# Shaping a minibinder against 4-hydroxy-tetrahydrodipicolinate synthase

The target is bacterial 4-hydroxy-tetrahydrodipicolinate synthase, an enzyme of lysine biosynthesis. Every structure and binding outcome here is computed, and none is measured in an experiment.

The target sequence, possibly just one domain: MNTQVFYGVMPALMTPCTADRTPDFDALVKKGHEMIEAGMSAVVYCGSMGDWPLLSDAERMEGTERLVNAGIPVVVGTGAINTKSAVAIAAHTEKVGAAGLMVIPRVLSRGSVIAAQRHHFKAILEAAPSLPAIIYNSPVYGFATRADLFFSLRAEHPNLVGFKEFGGGADLRYAAENITSQDNDVLLMVGVV

The starting binder, 91 residues long: SNEEIVSKLLFAIEQHLKDNPDSGGKVGIEVAIDLKTGRRAVIVGPGVTIEEVVDELREILDELLDSDKLTDEQKDAASRALDPIIEALSQ

Backbone model:
Amino acid sequence: MNTQVFYGVMPALMTPCTADRTPDFDALVKKGHEMIEAGMSAVVYCGSMGDWPLLSDAERMEGTERLVNAGIPVVVGTGAINTKSAVAIAAHTEKVGAAGLMVIPRVLSRGSVIAAQRHHFKAILEAAPSLPAIIYNSPVYGFATRADLFFSLRAEHPNLVGFKEFGGGADLRYAAENITSQDNDVLLMVGVV
Amino acid sequence: SNEEIVSKLLFAIEQHLKDNPDSGGKVGIEVAIDLKTGRRAVIVGPGVTIEEVVDELREILDELLDSDKLTDEQKDAASRALDPIIEALSQ
């Protein structure tokens, strides 16, 4: 699995809008070119901190496709209101030739249990098996991905290449000790937001 | 190299703040750490103040270095990944 896109600096891009709040994909591509020309390795689009809640699935897909068709390496977030939409975003991302995925848990449903989260992650990873994917973990998701779940997914989905923790030092230490120290080929990411 | 990553990081921060003038000087920094090699990836987006980023990255590194379950090689890799970023962002 090619993880080279994850080594370097990657700005997270927002979708510029026209005065009437319509997405301006020409401006998006221009910003992407400026970043790559400045030496960035890729851009992140619709990640966990991005503007995906403000865009339709079709708009997200158009932005991704426009960036890829312009030759800009892009890592795409799969955050969505349900698993069906996350899967559609992931499949489209692979189809158009993006560089990687960022995967978050289900966040907008009550009573979510580990089996439902496992189904959600599995469906996304299966939809884009050629794209390197990183699972994001944060206190704000209301679900913590622990080592047992992570490795059950990684055993079946070799495109799962990394784990990102936003929960601070103790949670990152857990991930380092129980995930990445068990498999040194897994990328450990720390987020400060 | 560390110099290249730092230069690109500082440029990305400047561009983020320019593009988001209402952010109050806030950025998010996400760092990938390859515990085998000490190589890193850095993502820049919305988040907290640079001072808060530095404080949290220091705490994270301290937690990793205090582990009795990580090897010395893994701890060295974490330091190689994080120290240049912490230094560049510190005043």
């Amino acid at each position: 699995m090619n993880t080279q896109v994850f080594y370097g600096v990657m700005p997270a891009l927002m979708t510029p809008c026209t005065a009437d709040r319509t997405p301006d994909f020409d401006a998006l591509v221009k910003k992407g070119h400026e970043m790559i020309e400045a030496g960035m390795s890729a851009v992140v689009y619709c990640g966990s901190m991005g503007d995906w809640p403000l865009l339709s699935d079709a708009e997200r897909m158009e932005g991704t496709e426009r960036l890829v068709n312009a030759g800009i390496p892009v890592v795409v977030g799969t955050g969505a209101i349900n698993t069906k939409s996350a899967v559609a975003i992931a499949a489209h991302t692979e189809k158009v030739g993006a560089a990687g995925l960022m995967v978050i848990p289900r966040v907008l449903s009550r009573g979510s249990v580990i089996a439902a989260q496992r189904h959600h992650f599995k469906a996304i990873l299966e939809a884009a098996p050629s794209l390197p994917a990183i699972i994001y973990n944060s206190p704000v998701y209301g679900f913590a991905t622990r080592a047992d779940l992570f490795f059950s997914l990684r055993a079946e989905h070799p495109n799962l290449v990394g784990f990102k923790e936003f929960g601070g030092g103790a949670d990152l230490r857990y991930a380092a000790e129980n995930i990445t120290s068990q498999d040194n080929d897994v990328l450990l990411m720390v987020g400060v937001v | 190299s560390n110099e290249e990553i730092v230069s690109k990081l500082l440029f990305a921060i400047e561009q983020h703040l320019k593009d988001n003038p209402d952010s109050g000087g806030k950025v998010g920094i996400e760092v990938a750490i390859d515990l085998k090699t000490g190589r890193r990836a850095v993502i820049v987006g919305p988040g907290v103040t640079i001072e808060e980023v530095v404080d949290e990255l220091r705490e994270i590194l301290d937690e990793l270095l205090d582990s009795d379950k990580l090897t010395d090689e893994q701890k060295d890799a974490a330091s190689r990944a994080l120290d240049p970023i912490i230094e560049a962002l510190s005043q």

The binder's two strands pair with the target through backbone hydrogen bonds, the first along target L188 to V192 and the second along target G8 to A12. Its first helix lies against target K31, M35 and M40, while its second reaches target L172, R173 and E177. Each design is compared with the best so far, called the reference.

## 1. R39Y and K69H

Problem: Are R39Y and K69H expected to increase affinity?

Solution: No change is expected, so the reference stays. Both loop positions keep their partners, with binder Y39 against target Y7 and binder H69 against target E177.

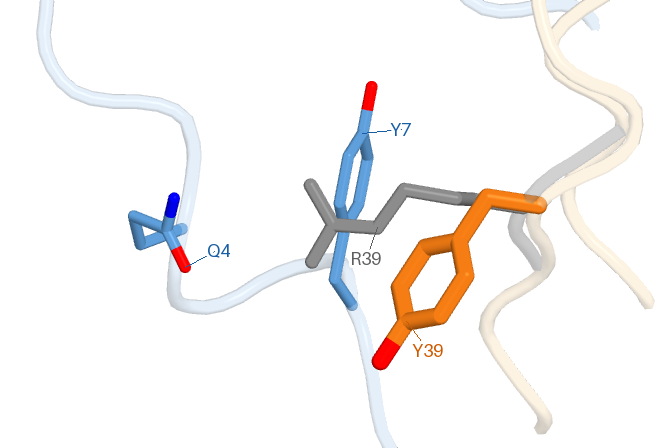
R39Y beside target Q4 and Y7, with the old side chain gray, the new one orange and target residues blue. In every panel, a dashed line is a polar contact in that particular model; some don't hold up in repeat predictions, and the text doesn't count them.

## 2. I29L and R40P

Problem: What happens to binding with I29L and R40P?

Solution: Predicted binding increases, and both mutations carry forward. In the first strand, binder L29 keeps the backbone bond to target V192. Binder P40 only grazes the target, losing arginine's backbone bond to target G8. Proline may stiffen its loop, but neither mutation can be credited alone.

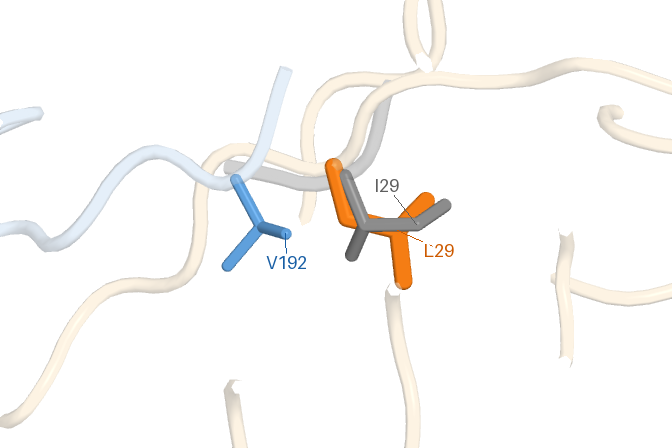
I29L beside target V192.

## 3. R39I

Problem: How would a binder carrying R39I fare?

Solution: It is predicted to bind worse than the reference. Here the loop's arginine rests on target Y7 and hydrogen-bonds to target Q4. Isoleucine cannot make that bond and hardly reaches the tyrosine, which may explain the decline.

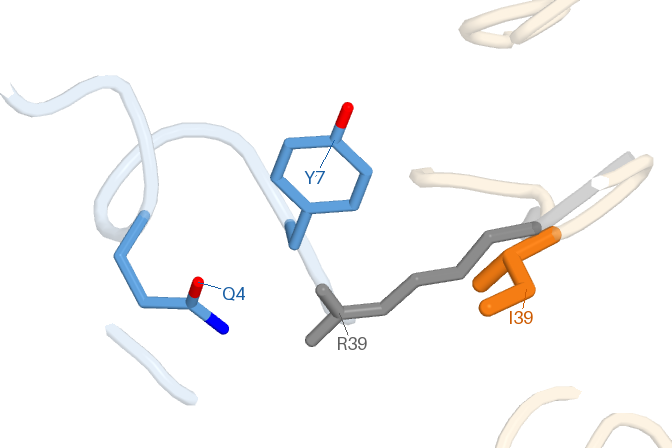
R39I beside target Q4 and Y7.

## 4. L35W

Problem: Is L35W favourable or unfavourable for binding?

Solution: The prediction is favourable, and this design becomes the reference. In the loop after the first strand, leucine touches only target A176. Tryptophan also reaches target T180, S181, N184 and L188, and hydrogen-bonds to the threonine. Its broad ring and NH donor seem suited to this partly polar pocket.

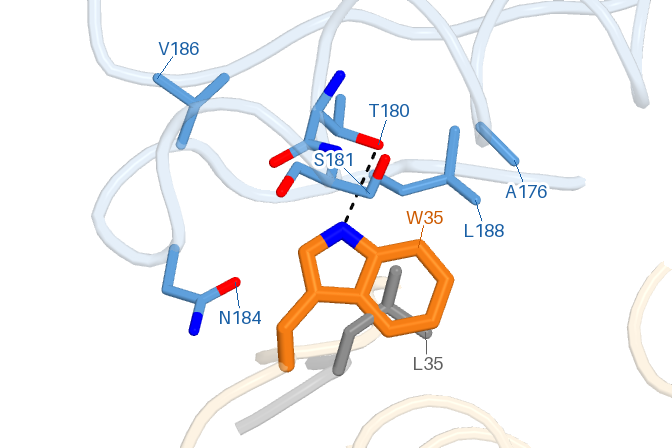
L35W among target A176, T180, S181, N184, V186 and L188.

## 5. D34P and I43L

Problem: Is the binder improved by D34P with I43L?

Solution: It appears not, as modelled binding is far worse. Proline in the loop gives up aspartate's hydrogen bond to target Y7. In the second strand, leucine keeps target V44 but trades target M10 and M189 for M102. Either mutation could be responsible.

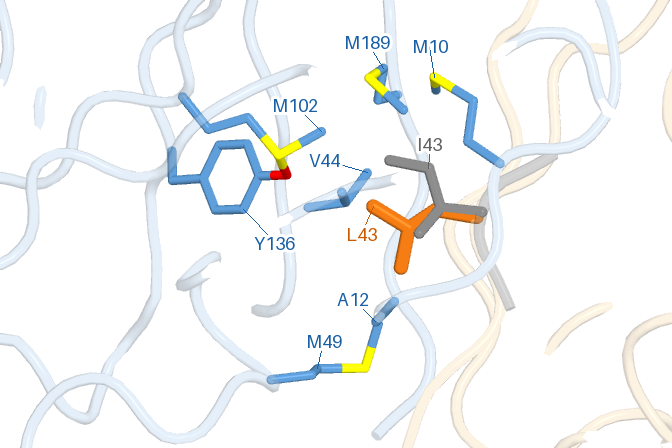
I43L near target M10, V44, M102 and M189.

## 6. W35T and I60D

Problem: Can a design with W35T and I60D out-bind the reference?

Solution: No, it is predicted to fall far short. Threonine bonds to the backbone of target N184 but loses tryptophan's broad packing. In the second helix, aspartate sets a charge against hydrophobic target L172 and V190. Both changes are plausibly costly.

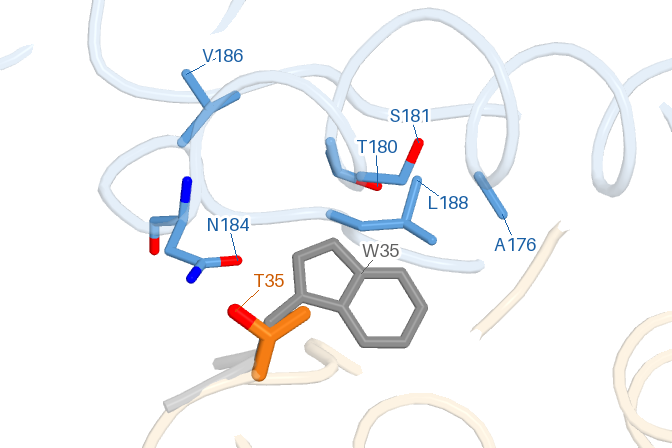
W35T near target A176, T180, N184 and L188.

## 7. R39K

Problem: Should we expect R39K to raise affinity?

Solution: No, a decrease is expected. Lysine preserves the loop's positive charge and its contact with target Y7, so the local contacts offer no explanation. Farther away, binder E63 loses contacts with target L172 and R173.

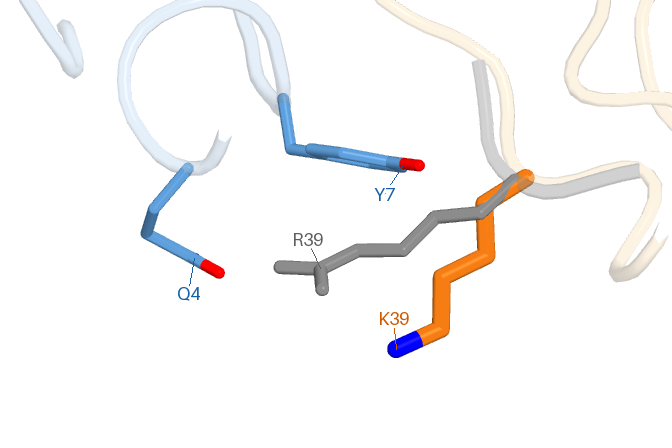
R39K beside target Q4 and Y7.

## 8. D66W

Problem: What does introducing D66W do to binding?

Solution: Computed binding increases, and the mutation joins the reference. Aspartate in the second helix forms a salt bridge with target R173, whereas tryptophan merely brushes that residue. Elsewhere, binder P40 gains a backbone bond to target G8, but the contacts at the mutated site do not explain the gain.

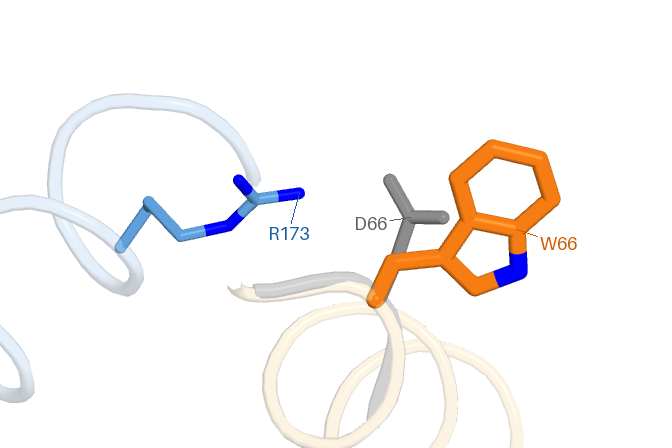
D66W beside target R173.

## 9. G45L

Problem: Were the binder to carry G45L, how would it compare?

Solution: It is predicted to be on par with the reference, so glycine stays. This second-strand position goes from skimming target A12 to leaning on target V193. There seems to be room for a side chain, but little reward.

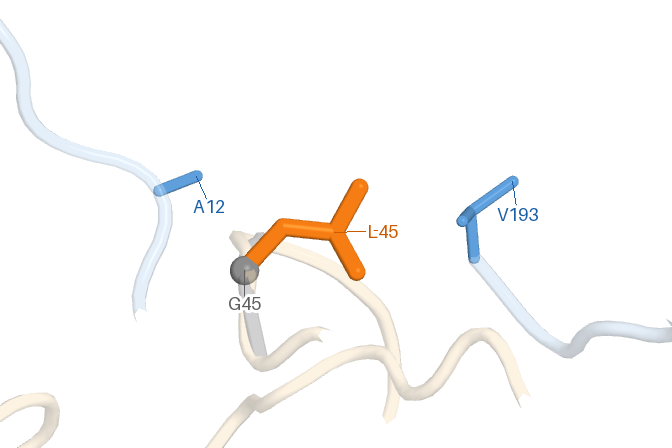
G45L beside target A12 and V193.

## 10. F11D

Problem: Does F11D help or hurt binding?

Solution: Neither, as the prediction looks neutral, and the reference stands. Phenylalanine in the first helix lies against target M35 and A38, while aspartate finds no lasting partner. That patch may contribute little, or new contacts from binder I5 and L9 may compensate.

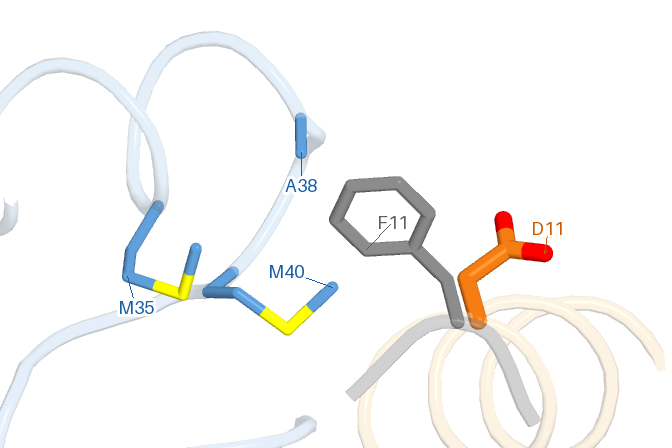
F11D near target M35, A38 and M40.

## 11. K8A

Problem: Does K8A make this a better binder?

Solution: Apparently not, since predicted binding worsens. Lysine in the first helix touches target V9, G39 and M40 and hydrogen-bonds to the glycine's backbone. Alanine loses target G39 altogether, suggesting that lysine's reach and polar tip matter.

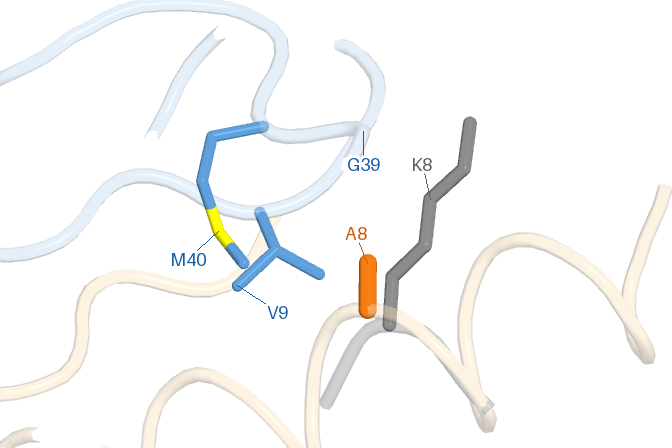
K8A near target V9, G39 and M40.

## 12. D34T

Problem: Can the D34T design bind more tightly than the reference?

Solution: No, its modelled binding is far weaker. Threonine keeps aspartate's contact with target L187 and adds target Y7, so lost packing at this site is not the explanation. Nearby, binder R39 leaves target Y7 and binder P40 loses its bond to target G8. Aspartate may help hold the loop in shape.

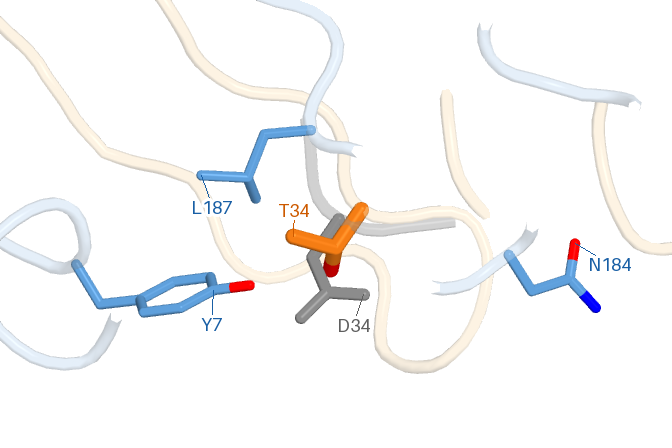
D34T near target Y7, N184 and L187.

## 13. A41S and I43S

Problem: Are A41S and I43S expected to strengthen binding?

Solution: No, a large decrease is expected. In the second strand, binder S41 gains a hydrogen bond to the backbone of target F6, while binder S43 keeps target M10 but loses target V44 and M189. Small polar side chains probably cover this hydrophobic surface poorly, though the two effects cannot be separated.

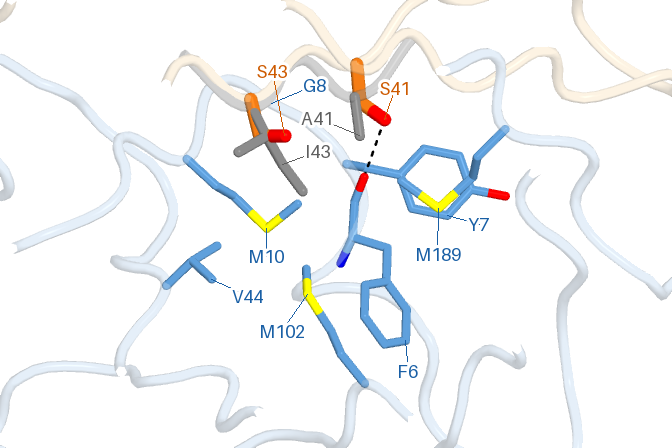
A41S and I43S near target F6, Y7, M10, V44 and M189.

## 14. G28K

Problem: How does binding respond to G28K?

Solution: Predicted binding drops sharply. Glycine in the first strand scarcely meets target V192, whereas lysine extends to target M49 and F166. The added contact may crowd the site or place a charge in unwelcoming, oily surroundings.

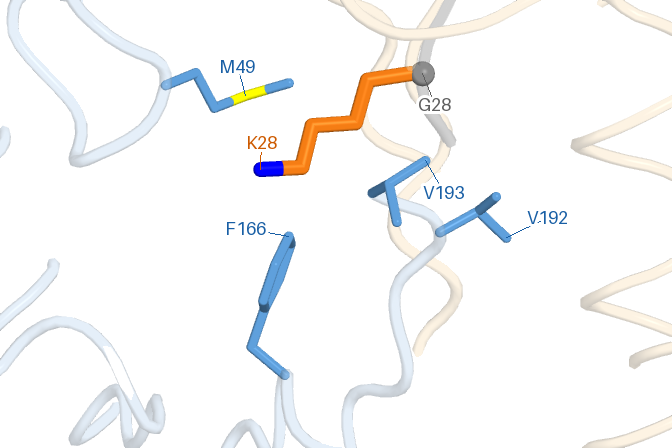
G28K near target M49, F166, V192 and V193.

## 15. W35F

Problem: How would W35F fare against the reference?

Solution: Far worse, according to the prediction. Phenylalanine still touches target A176, T180 and L188, but loses target S181 and N184 and the hydrogen bonding to target T180. An aromatic ring alone seems insufficient without tryptophan's size or its NH group.

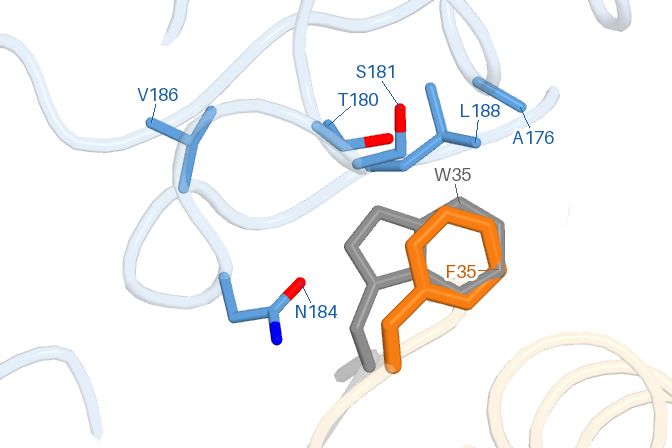
W35F among target A176, T180, S181, N184 and L188.

## 16. L29Y and V31N

Problem: Are L29Y and V31N together favourable or unfavourable?

Solution: They are predicted to be strongly unfavourable. In the reference, these first-strand positions make backbone bonds to target V192 and V190. The mutated binder cannot be placed reliably, so there are no new contacts to interpret. Disturbed strand pairing is one possibility.

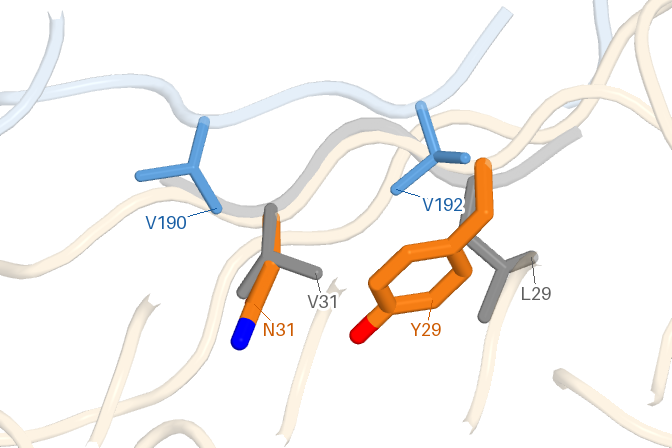
L29Y and V31N beside target V190 and V192.

## 17. I43M

Problem: Is I43M an improvement?

Solution: It appears not, with computed binding far worse. Methionine retains target M10 and V44 but loses target M189, as leucine and serine do at this position. Isoleucine's branched shape, which also favours strands, may matter beyond its hydrophobicity.

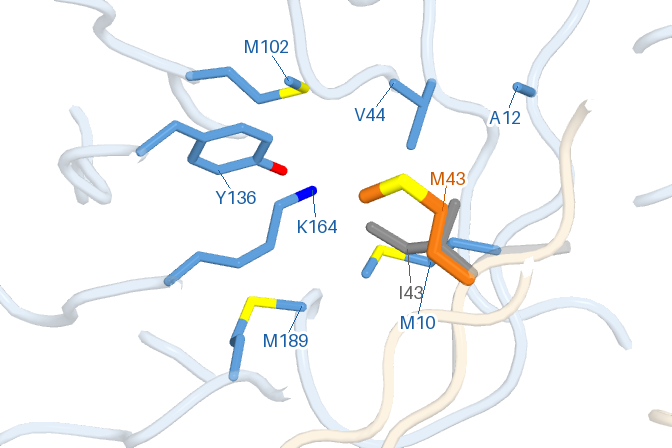
I43M near target M10, V44, M102 and M189.

## The resulting design

The best design is design 8, carrying I29L, L35W, R40P and D66W. It is predicted to bind far better than the start, and its interface is modelled with confidence.

Its sequence: SNEEIVSKLLFAIEQHLKDNPDSGGKVGLEVAIDWKTGRPAVIVGPGVTIEEVVDELREILDELLWSDKLTDEQKDAASRALDPIIEALSQ

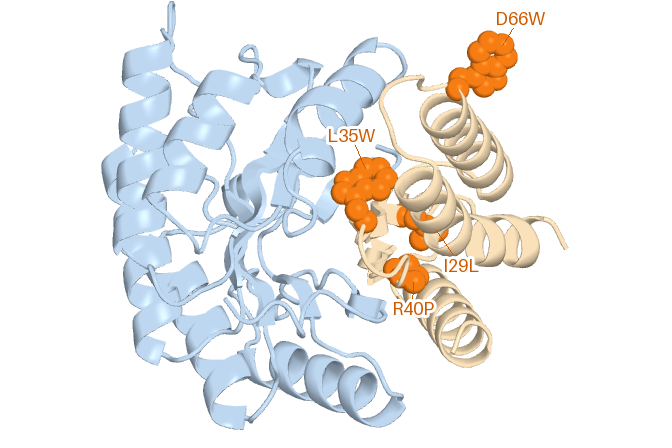
The whole final complex, with the target pale blue, the binder pale orange and side chains that differ from the start as orange spheres.

## What this target wants

The predictions favour a binder whose two strands pair with the target's backbone, supported by closely fitted side chains. The clearest preferences are tryptophan at binder position 35, packing and hydrogen-bonding around target T180, and isoleucine at 43, against target M10, V44 and M189. They also favour keeping binder D34 and R39 in the loop between the strands, and binder K8 within reach of target G39. Binder W66 helps for unclear reasons, and binder L29 and P40 are supported only as a pair.

Binder positions 11 and 45 look more forgiving. The predictions argue against smaller side chains at binder position 35, lysine at 28, and even conservative swaps such as R39K or I43M. Less certainly, since these mutations come paired with others, they discourage a charge at binder position 60 and polar replacements in the strands.